# Side-chain swaps in a minibinder for a Streptomyces primase/polymerase domain protein

A tryptophan on one of the target's strands offers a binder both a broad ring to lean on and a backbone to pair with. It belongs to a Streptomyces DNA primase/polymerase bifunctional N-terminal domain-containing protein.

Target sequence: MSTEEVRTHVADWLACTLPSPEEAQSEWDTGAPAMLRVGGLFDAVCIPSDVVRAAARSNGWAVIDGFLGEVLDGPVIHDPHRWFYALVPPRTTEAWRSPFARCLGGGAWLGVPRTDRTTLETSDPYWSVPLKSAGDLCSPHAVSELIDLGHRRLVEGAR

Starting minibinder, 65 residues: NRKLRQLRRIIGSVRDPEAKRRLEALAEELKNAGSPEERLAAIRKAEAVLDKFDLVGYYFPGEPR

Predicted complex (target, then binder):
């Protein structure tokens, strides 16, 4: 399956978070992120950028993207103005207990970039780690371990 | 009006009554904004409410921050 075929299949799957998937495609066609429902097909863990930078021991976004791909092996959205969003299975928020990051579930919405936006070219959100296939999400345990590592390294650096 | 449409879609899914009331008031403020400054102020207030209640994990798509 080509890169474009994977991106199309993934985009179709993401759009199924909405009752009218056409609305997602319409927003992506304008070049903007699509506003998708959280809680049905995925939950999202909001990871502060300083936690991610500390975990990776880097301020370089390209290095961080590579690090996240290795550690999480799952999809991550980066909004340079806010947070990293690791996409995790639905209902993850029900068991999520970390005090260092929020998990968004049912009732929330997420701005999801078009699947071809895989590098930081402007200040717009992009896929720090793309989905490899529909439903291939981050392990909540791996995300929690990343967050704990980042927090520990922040505390060490503050000393 | 993309921001008003997006905000109203979010409001339709909100279950917390306090969050719903605040967002409905801000949707009216956004609808009635008579200037770009008033419009931006309403958008910023809505973003703050959404963040406080963990309802939206992003900026509103298609607008500068």
């Amino acid at each position: 399956m080509s890169t474009e075929e994977v991106r199309t299949h993934v985009a179709d799957w993401l759009a199924c978070t909405l009752p009218s998937p056409e609305e997602a495609q319409s927003e992506w066609d304008t070049g903007a992120p699509a506003m998708l429902r959280v809680g049905g097909l995925f939950d999202a863990v909001c990871i502060p950028s300083d936690v991610v930078r500390a975990a990776a021991r880097s301020n370089g976004w390209a290095v961080i993207d590579g690090f996240l791909g290795e550690v999480l092996d799952g999809p991550v959205i980066h909004d340079p103005h806010r947070w990293f969003y690791a996409l995790v299975p639905p209902r993850t928020t029900e068991a999520w207990r970390s005090p260092f990051a929020r998990c968004l579930g049912g009732g929330a919405w997420l701005g999801v970039p078009r699947t071809d936006r895989t590098t930081l070219e402007t200040s717009d959100p992009y896929w720090s780690v793309p989905l490899k296939s529909a439903g291939d999400l981050c392990s909540p345990h791996a995300v929690s371990e990343l967050i704990d590592l980042g927090h520990r390294r922040l505390v060490e650096g503050a000393r | 009006n993309r921001k008003l449409r997006q905000l109203r879609r979010i409001i339709g899914s909100v279950r917390d009554p306090e969050a719903k009331r605040r967002l409905e008031a801000l949707a009216e403020e956004l609808k009635n904004a008579g200037s770009p400054e008033e419009r931006l102020a309403a958008i910023r207030k809505a973003e703050a409410v959404l963040d406080k209640f963990d309802l939206v994990g992003y900026y509103f798509p298609g607008e500068p921050r």

That tryptophan is W109. The binder's first helix meets it through R9, I10 and S13, while L55 and G57, in the C-terminal loop, hydrogen-bond to its backbone. All structures and binding effects here are computed predictions, not measurements. Each variant is compared with the parent sequence, meaning the best design so far.

1. Q: Where does F60→G land relative to the parent sequence? A: Far above it in predicted binding, so it becomes the parent. Neither residue at this loop position holds a steady target contact. Elsewhere, binder R2 and Q6 gain packing against target E27, and Q6 bonds to target P33's backbone, while binder D51, D54 and Y58 give up contacts. Glycine's flexibility may let the binder settle differently.

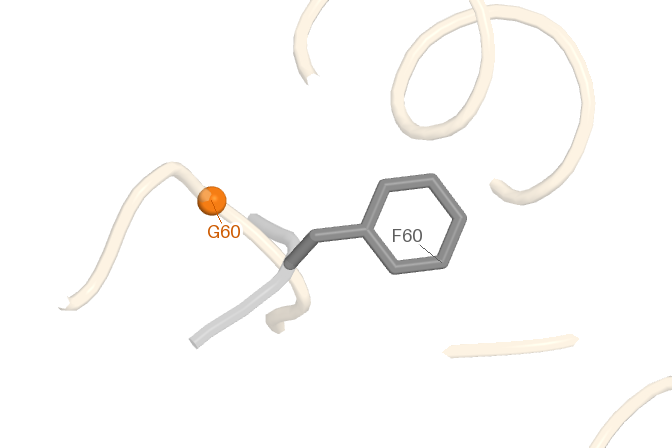
F60→G, old side chain gray and new orange, with no target residue (blue in other close-ups) near enough to draw. Here and below, any dashes link polar atoms that lie close in one sampled model; the discussion ignores those that don't recur across predictions.

2. Q: Would R2→E hurt how this binder sticks? A: Yes, it's predicted to hurt, and the parent stays. In helix 1, R2 rests against target E27 and hydrogen-bonds to target T30. Glutamate keeps the packing, loses the bond and puts a negative charge beside E27, which probably repels it.

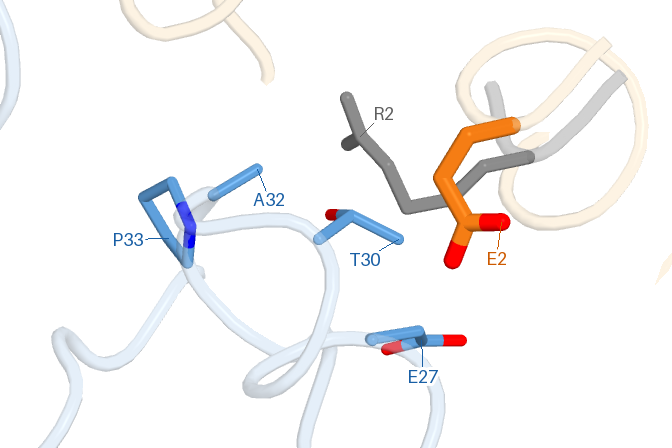
R2→E with target E27, T30, A32 and P33.

3. Q: Is R9→W expected to enhance or reduce affinity? A: It is expected to reduce it greatly, so R9 stays. This helix 1 arginine lies against target L18 and W109, forms salt bridges with E23 and E27, and bonds to M35's backbone. The variant cannot be placed reliably, plausibly because a rigid, neutral ring cannot replace that charged network.

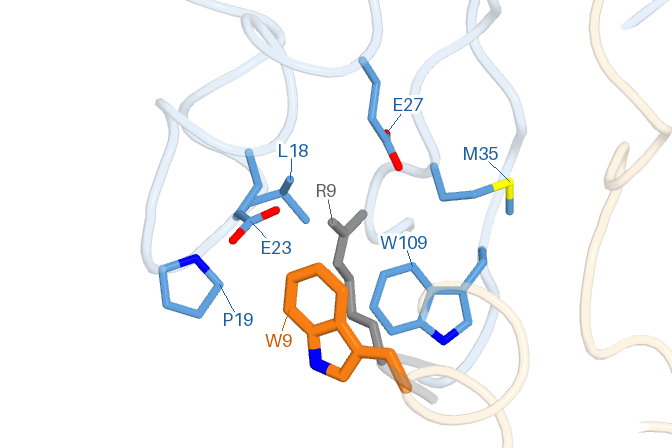
R9→W with target L18, E23, E27, M35 and W109.

4. Q: Does E63→L push affinity up or down? A: Neither direction, by prediction, and the parent is kept. Neither side chain engages the target steadily from this loop position, which may explain the indifference.

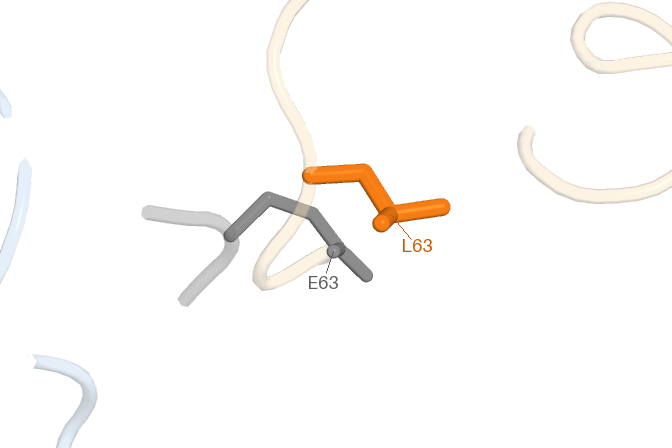
E63→L, with no target residue near enough to draw.

5. Q: After Y58→K, does the binder hold on more or less avidly? A: Far less avidly in the model, so Y58 stays. This loop tyrosine nestles among target P33, D79, G111 and P125. Lysine keeps the backbone bond to G111 and gains a salt bridge to D79, but packs only against D79 and approaches the target's positive R82. The charge pair apparently cannot repay the lost ring.

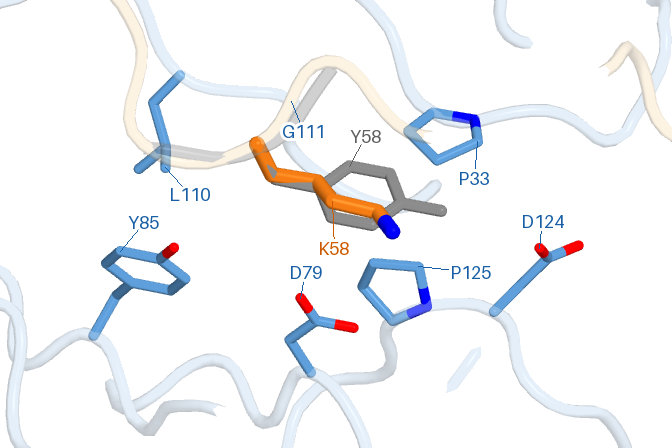
Y58→K with target P33, D79, G111 and P125.

6. Q: Is V56→M + Y58→F likely to hurt the interaction? A: Yes, it is predicted to, and both swaps are dropped. Loop residue 56 moves from target M35 and W109 to W83 and L104. Phenylalanine, lacking tyrosine's hydroxyl, trades the Y58 contacts, including the backbone bond to target G111, for M35. Either swap could be responsible.

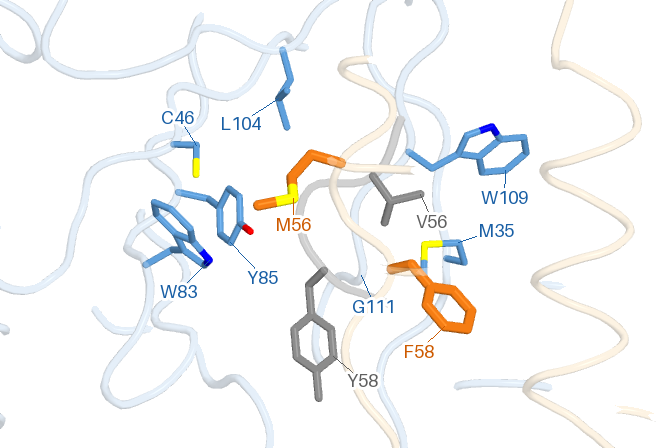
V56→M + Y58→F with target M35, W83, L104, W109 and G111.

7. Q: Where does L55→Y + G62→Y land against the parent sequence? A: Below it in predicted binding, so neither is kept. In the loop, Y55 preserves the backbone bond to target W109, and Y62 reaches target D124 where glycine had no steady partner. However, binder V56 and Y59 lose touch with target M35. Added bulk may displace the loop, though the swaps' effects cannot be separated.

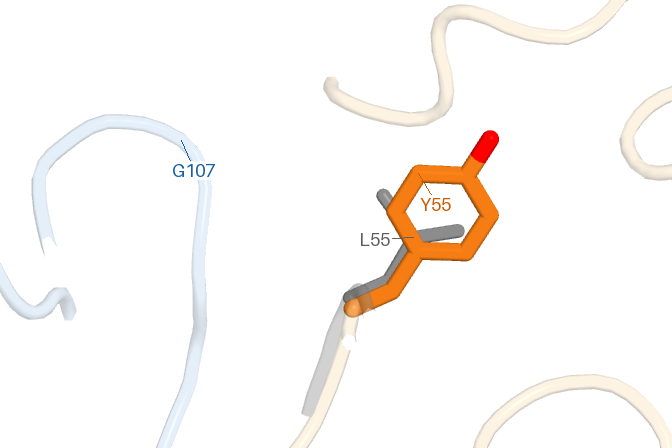
L55→Y with target G107.

8. Q: Would R39→E weaken the binder's grip? A: No, it's predicted to help, and this becomes the parent. Position 39, in helix 3, has no lasting target contact before or after the charge reversal, so contacts don't explain the gain.

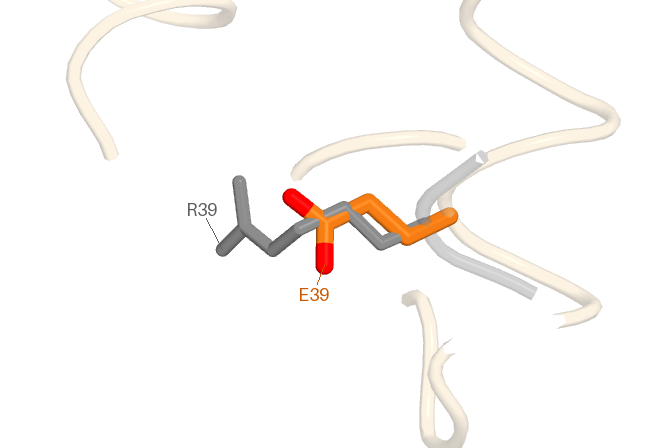
R39→E, with no target residue near enough to draw.

9. Q: Should R2→L enhance or reduce affinity? A: It is expected to enhance it, and L2 is carried forward. Like arginine in this parent, leucine simply rests against target E27. A compact nonpolar side chain may supply that packing with less flexibility than arginine and without glutamate's repulsion.

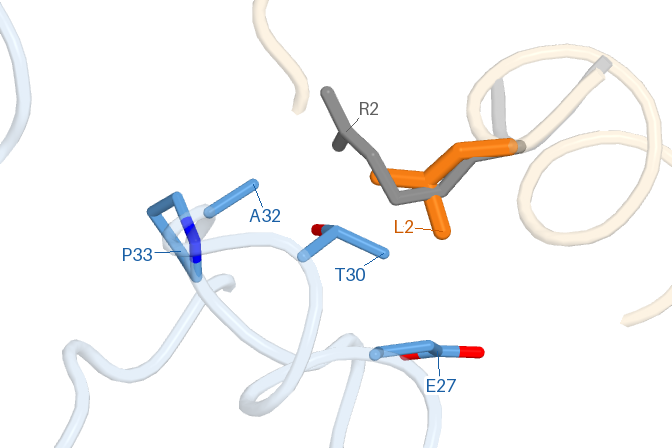
R2→L with target E27, T30, A32 and P33.

10. Q: Does L55→Q move affinity up or down? A: Down, by prediction, so L55 stays. The backbone bond to target W109 survives, but binder I10 loses its packing against target M35. Leucine may help position the loop and helix indirectly, in a way polar glutamine does not.

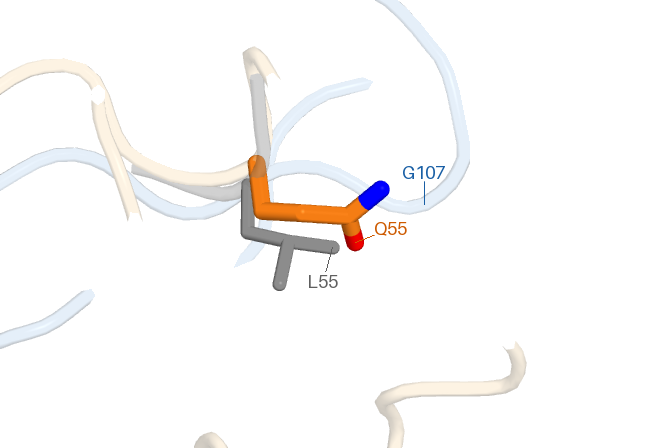
L55→Q with target G107.

11. Q: After G62→R + P64→L, is binding more or less avid? A: More avid in the model, and both swaps join the parent. Unlike glycine, R62 forms a salt bridge with target D79 and leans on target R82, despite their like charges. Binder R65 also gains a salt bridge to target D124, while position 64 still has no steady partner. The new charge pairs plausibly help, but neither loop swap can be credited alone.

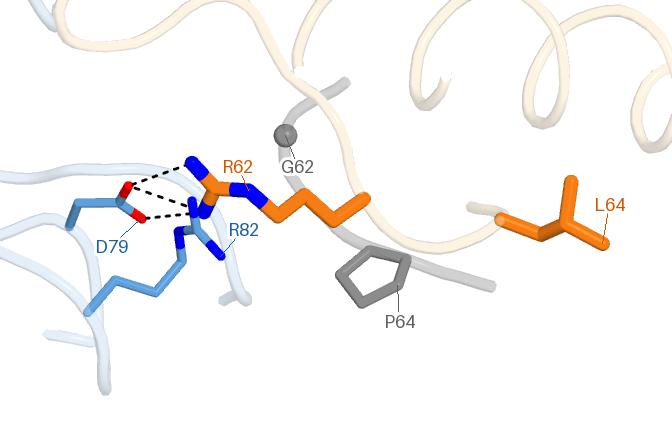
G62→R + P64→L with target D79 and R82, the old binder overlaid on the new pose.

12. Q: Is D54→P likely to harm the interaction? A: Yes, the predicted harm is severe, so D54 stays. This loop aspartate forms a salt bridge with target R102, whereas the variant has no dependable bound arrangement. Proline removes the charge and may distort the backbone just before it pairs with target W109.

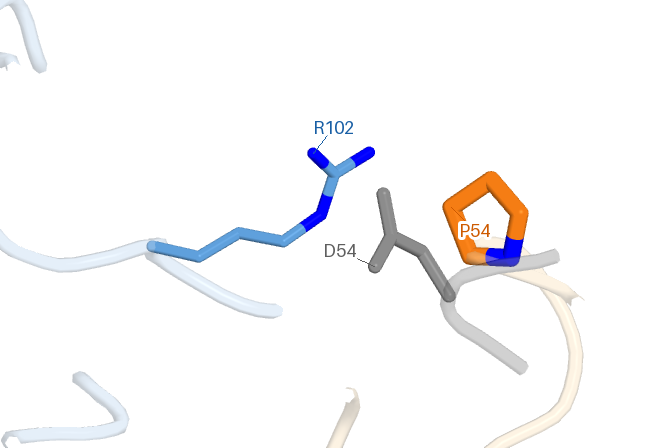
D54→P with target R102.

13. Q: Where does G57→K rank beside the parent sequence? A: Far below it in predicted binding, so G57 stays. Glycine's backbone bonds to target Y85 and W109. Lysine keeps only the W109 bond and brings positive charge near target R102. The binder shifts, losing helix contacts that include its D51 salt bridge to R102. Both crowding and repulsion may contribute.

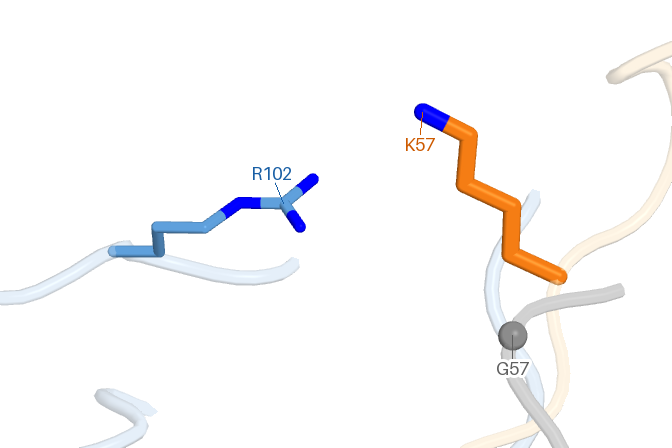
G57→K with target R102, the old binder overlaid on the new pose.

14. Q: Would Y59→W hurt how the binder sticks? A: Yes, it's predicted to hurt, and Y59 remains. The loop tyrosine only grazes target M35. Tryptophan settles against it, but binder I10 loses M35 and binder R62 stops packing against target R82. The larger ring seems to gain its contact at their expense.

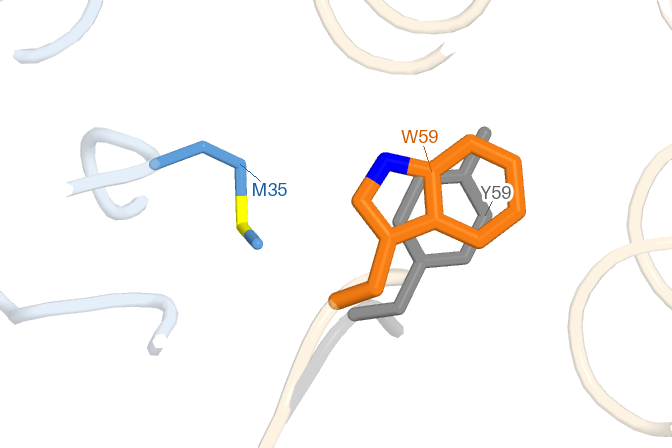
Y59→W with target M35.

15. Q: Is Y58→V affinity-enhancing or affinity-reducing? A: It is expected to be strongly reducing, and is dropped. Valine keeps target D79, G111 and P125 and adds Y85 and L110, but misses P33. Binder R9 loses target L18, and binder D51 switches from target R102 to R82. A short, branched side chain probably cannot span this pocket as tyrosine does.

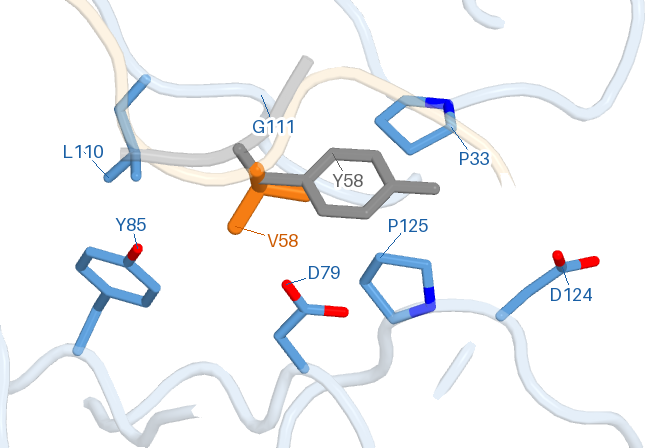
Y58→V with target P33, D79, Y85, L110, G111 and P125.

16. Q: Does R8→Y send affinity up or down? A: Neither direction, the prediction suggests, so the parent stands. Although next to binder R9 in helix 1, position 8 makes no steady target contact with either side chain.

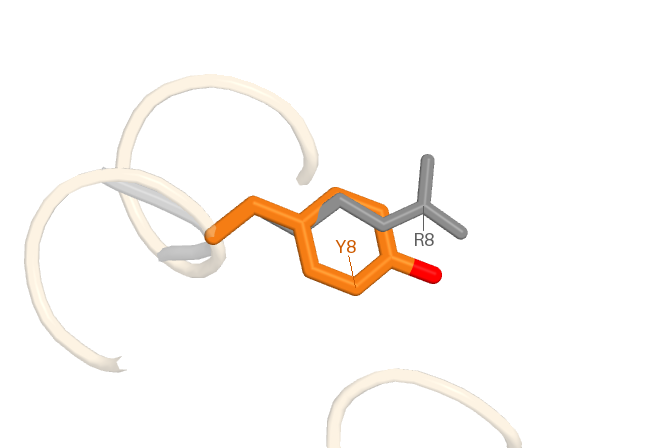
R8→Y, with no target residue near enough to draw.

17. Q: After Y59→E + R62→A, does the binder attach more or less avidly? A: Far less avidly by prediction, and neither swap is kept. The model finds no trustworthy placement. Alanine cannot form R62's salt bridge to target D79, and glutamate puts a charge where tyrosine brushed the target's nonpolar M35. Either or both could matter.

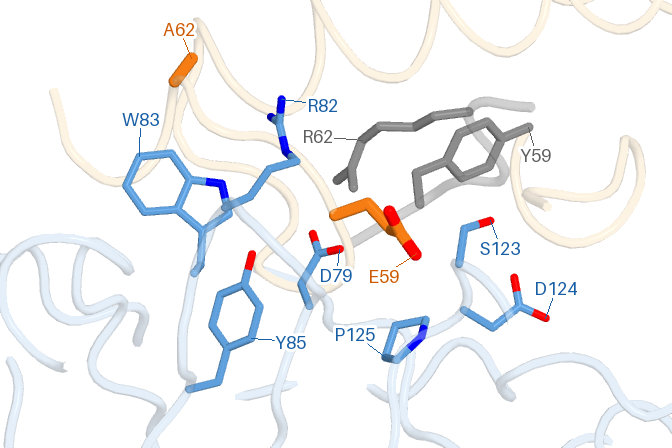
Y59→E + R62→A overlaid on the parent's pose, with target D79, R82, Y85 and D124.

18. Q: Is Q6→R likely to hurt the interaction? A: Yes, the predicted loss is large, so Q6 stays. From helix 1, glutamine lies against target E27 and M35 and hydrogen-bonds to E27 and the backbone of P33. With arginine, the bound position is uncertain. Its charge could suit E27, but it may be too long for this niche.

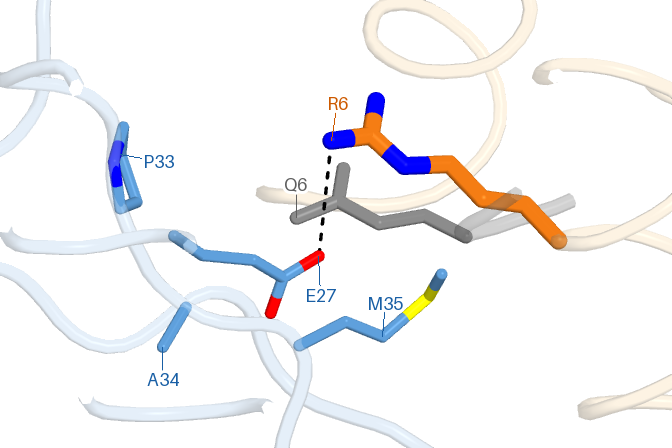
Q6→R with target E27, P33, A34 and M35.

The best design overall carries R2→L + R39→E + F60→G + G62→R + P64→L. It is predicted to bind far better than the start, with a confidently modelled interface.

Final sequence: NLKLRQLRRIIGSVRDPEAKRRLEALAEELKNAGSPEEELAAIRKAEAVLDKFDLVGYYGPRELR

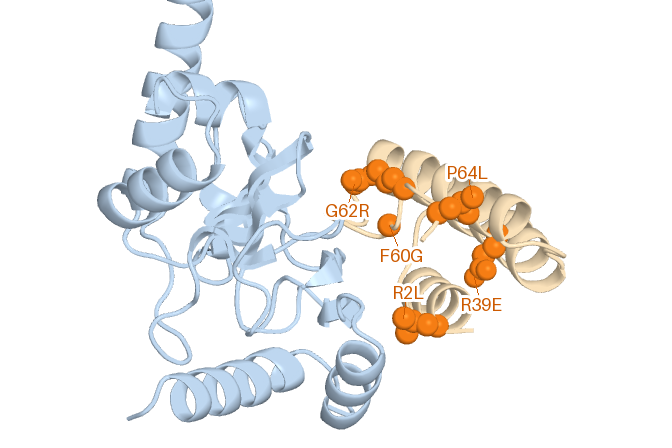
The final complex, target pale blue and binder pale orange, with side chains that differ from the start as orange spheres.

For this target, the predictions favor a helix and a loop that share its W109. On the binder's helix, they favor leucine at 2, glutamine at 6 for hydrogen bonding, and arginine at 9 for the target's acidic E23 and E27, with binder I10 and S13 against W109.

In the loop, they favor backbone pairing from L55, a small G57 and Y58, whose ring fills the pocket by target P33 and P125. Complementary charges flank this stretch: binder D51 and D54 face target R102, while binder R62 and R65 meet target D79 and D124. Away from direct contact, glycine at 60 and glutamate at 39 are preferred. The predictions argue against an acid at 2, larger residues at 6, 9, 57 or 59, proline at 54, glutamine at 55, and replacing the tyrosine at 58.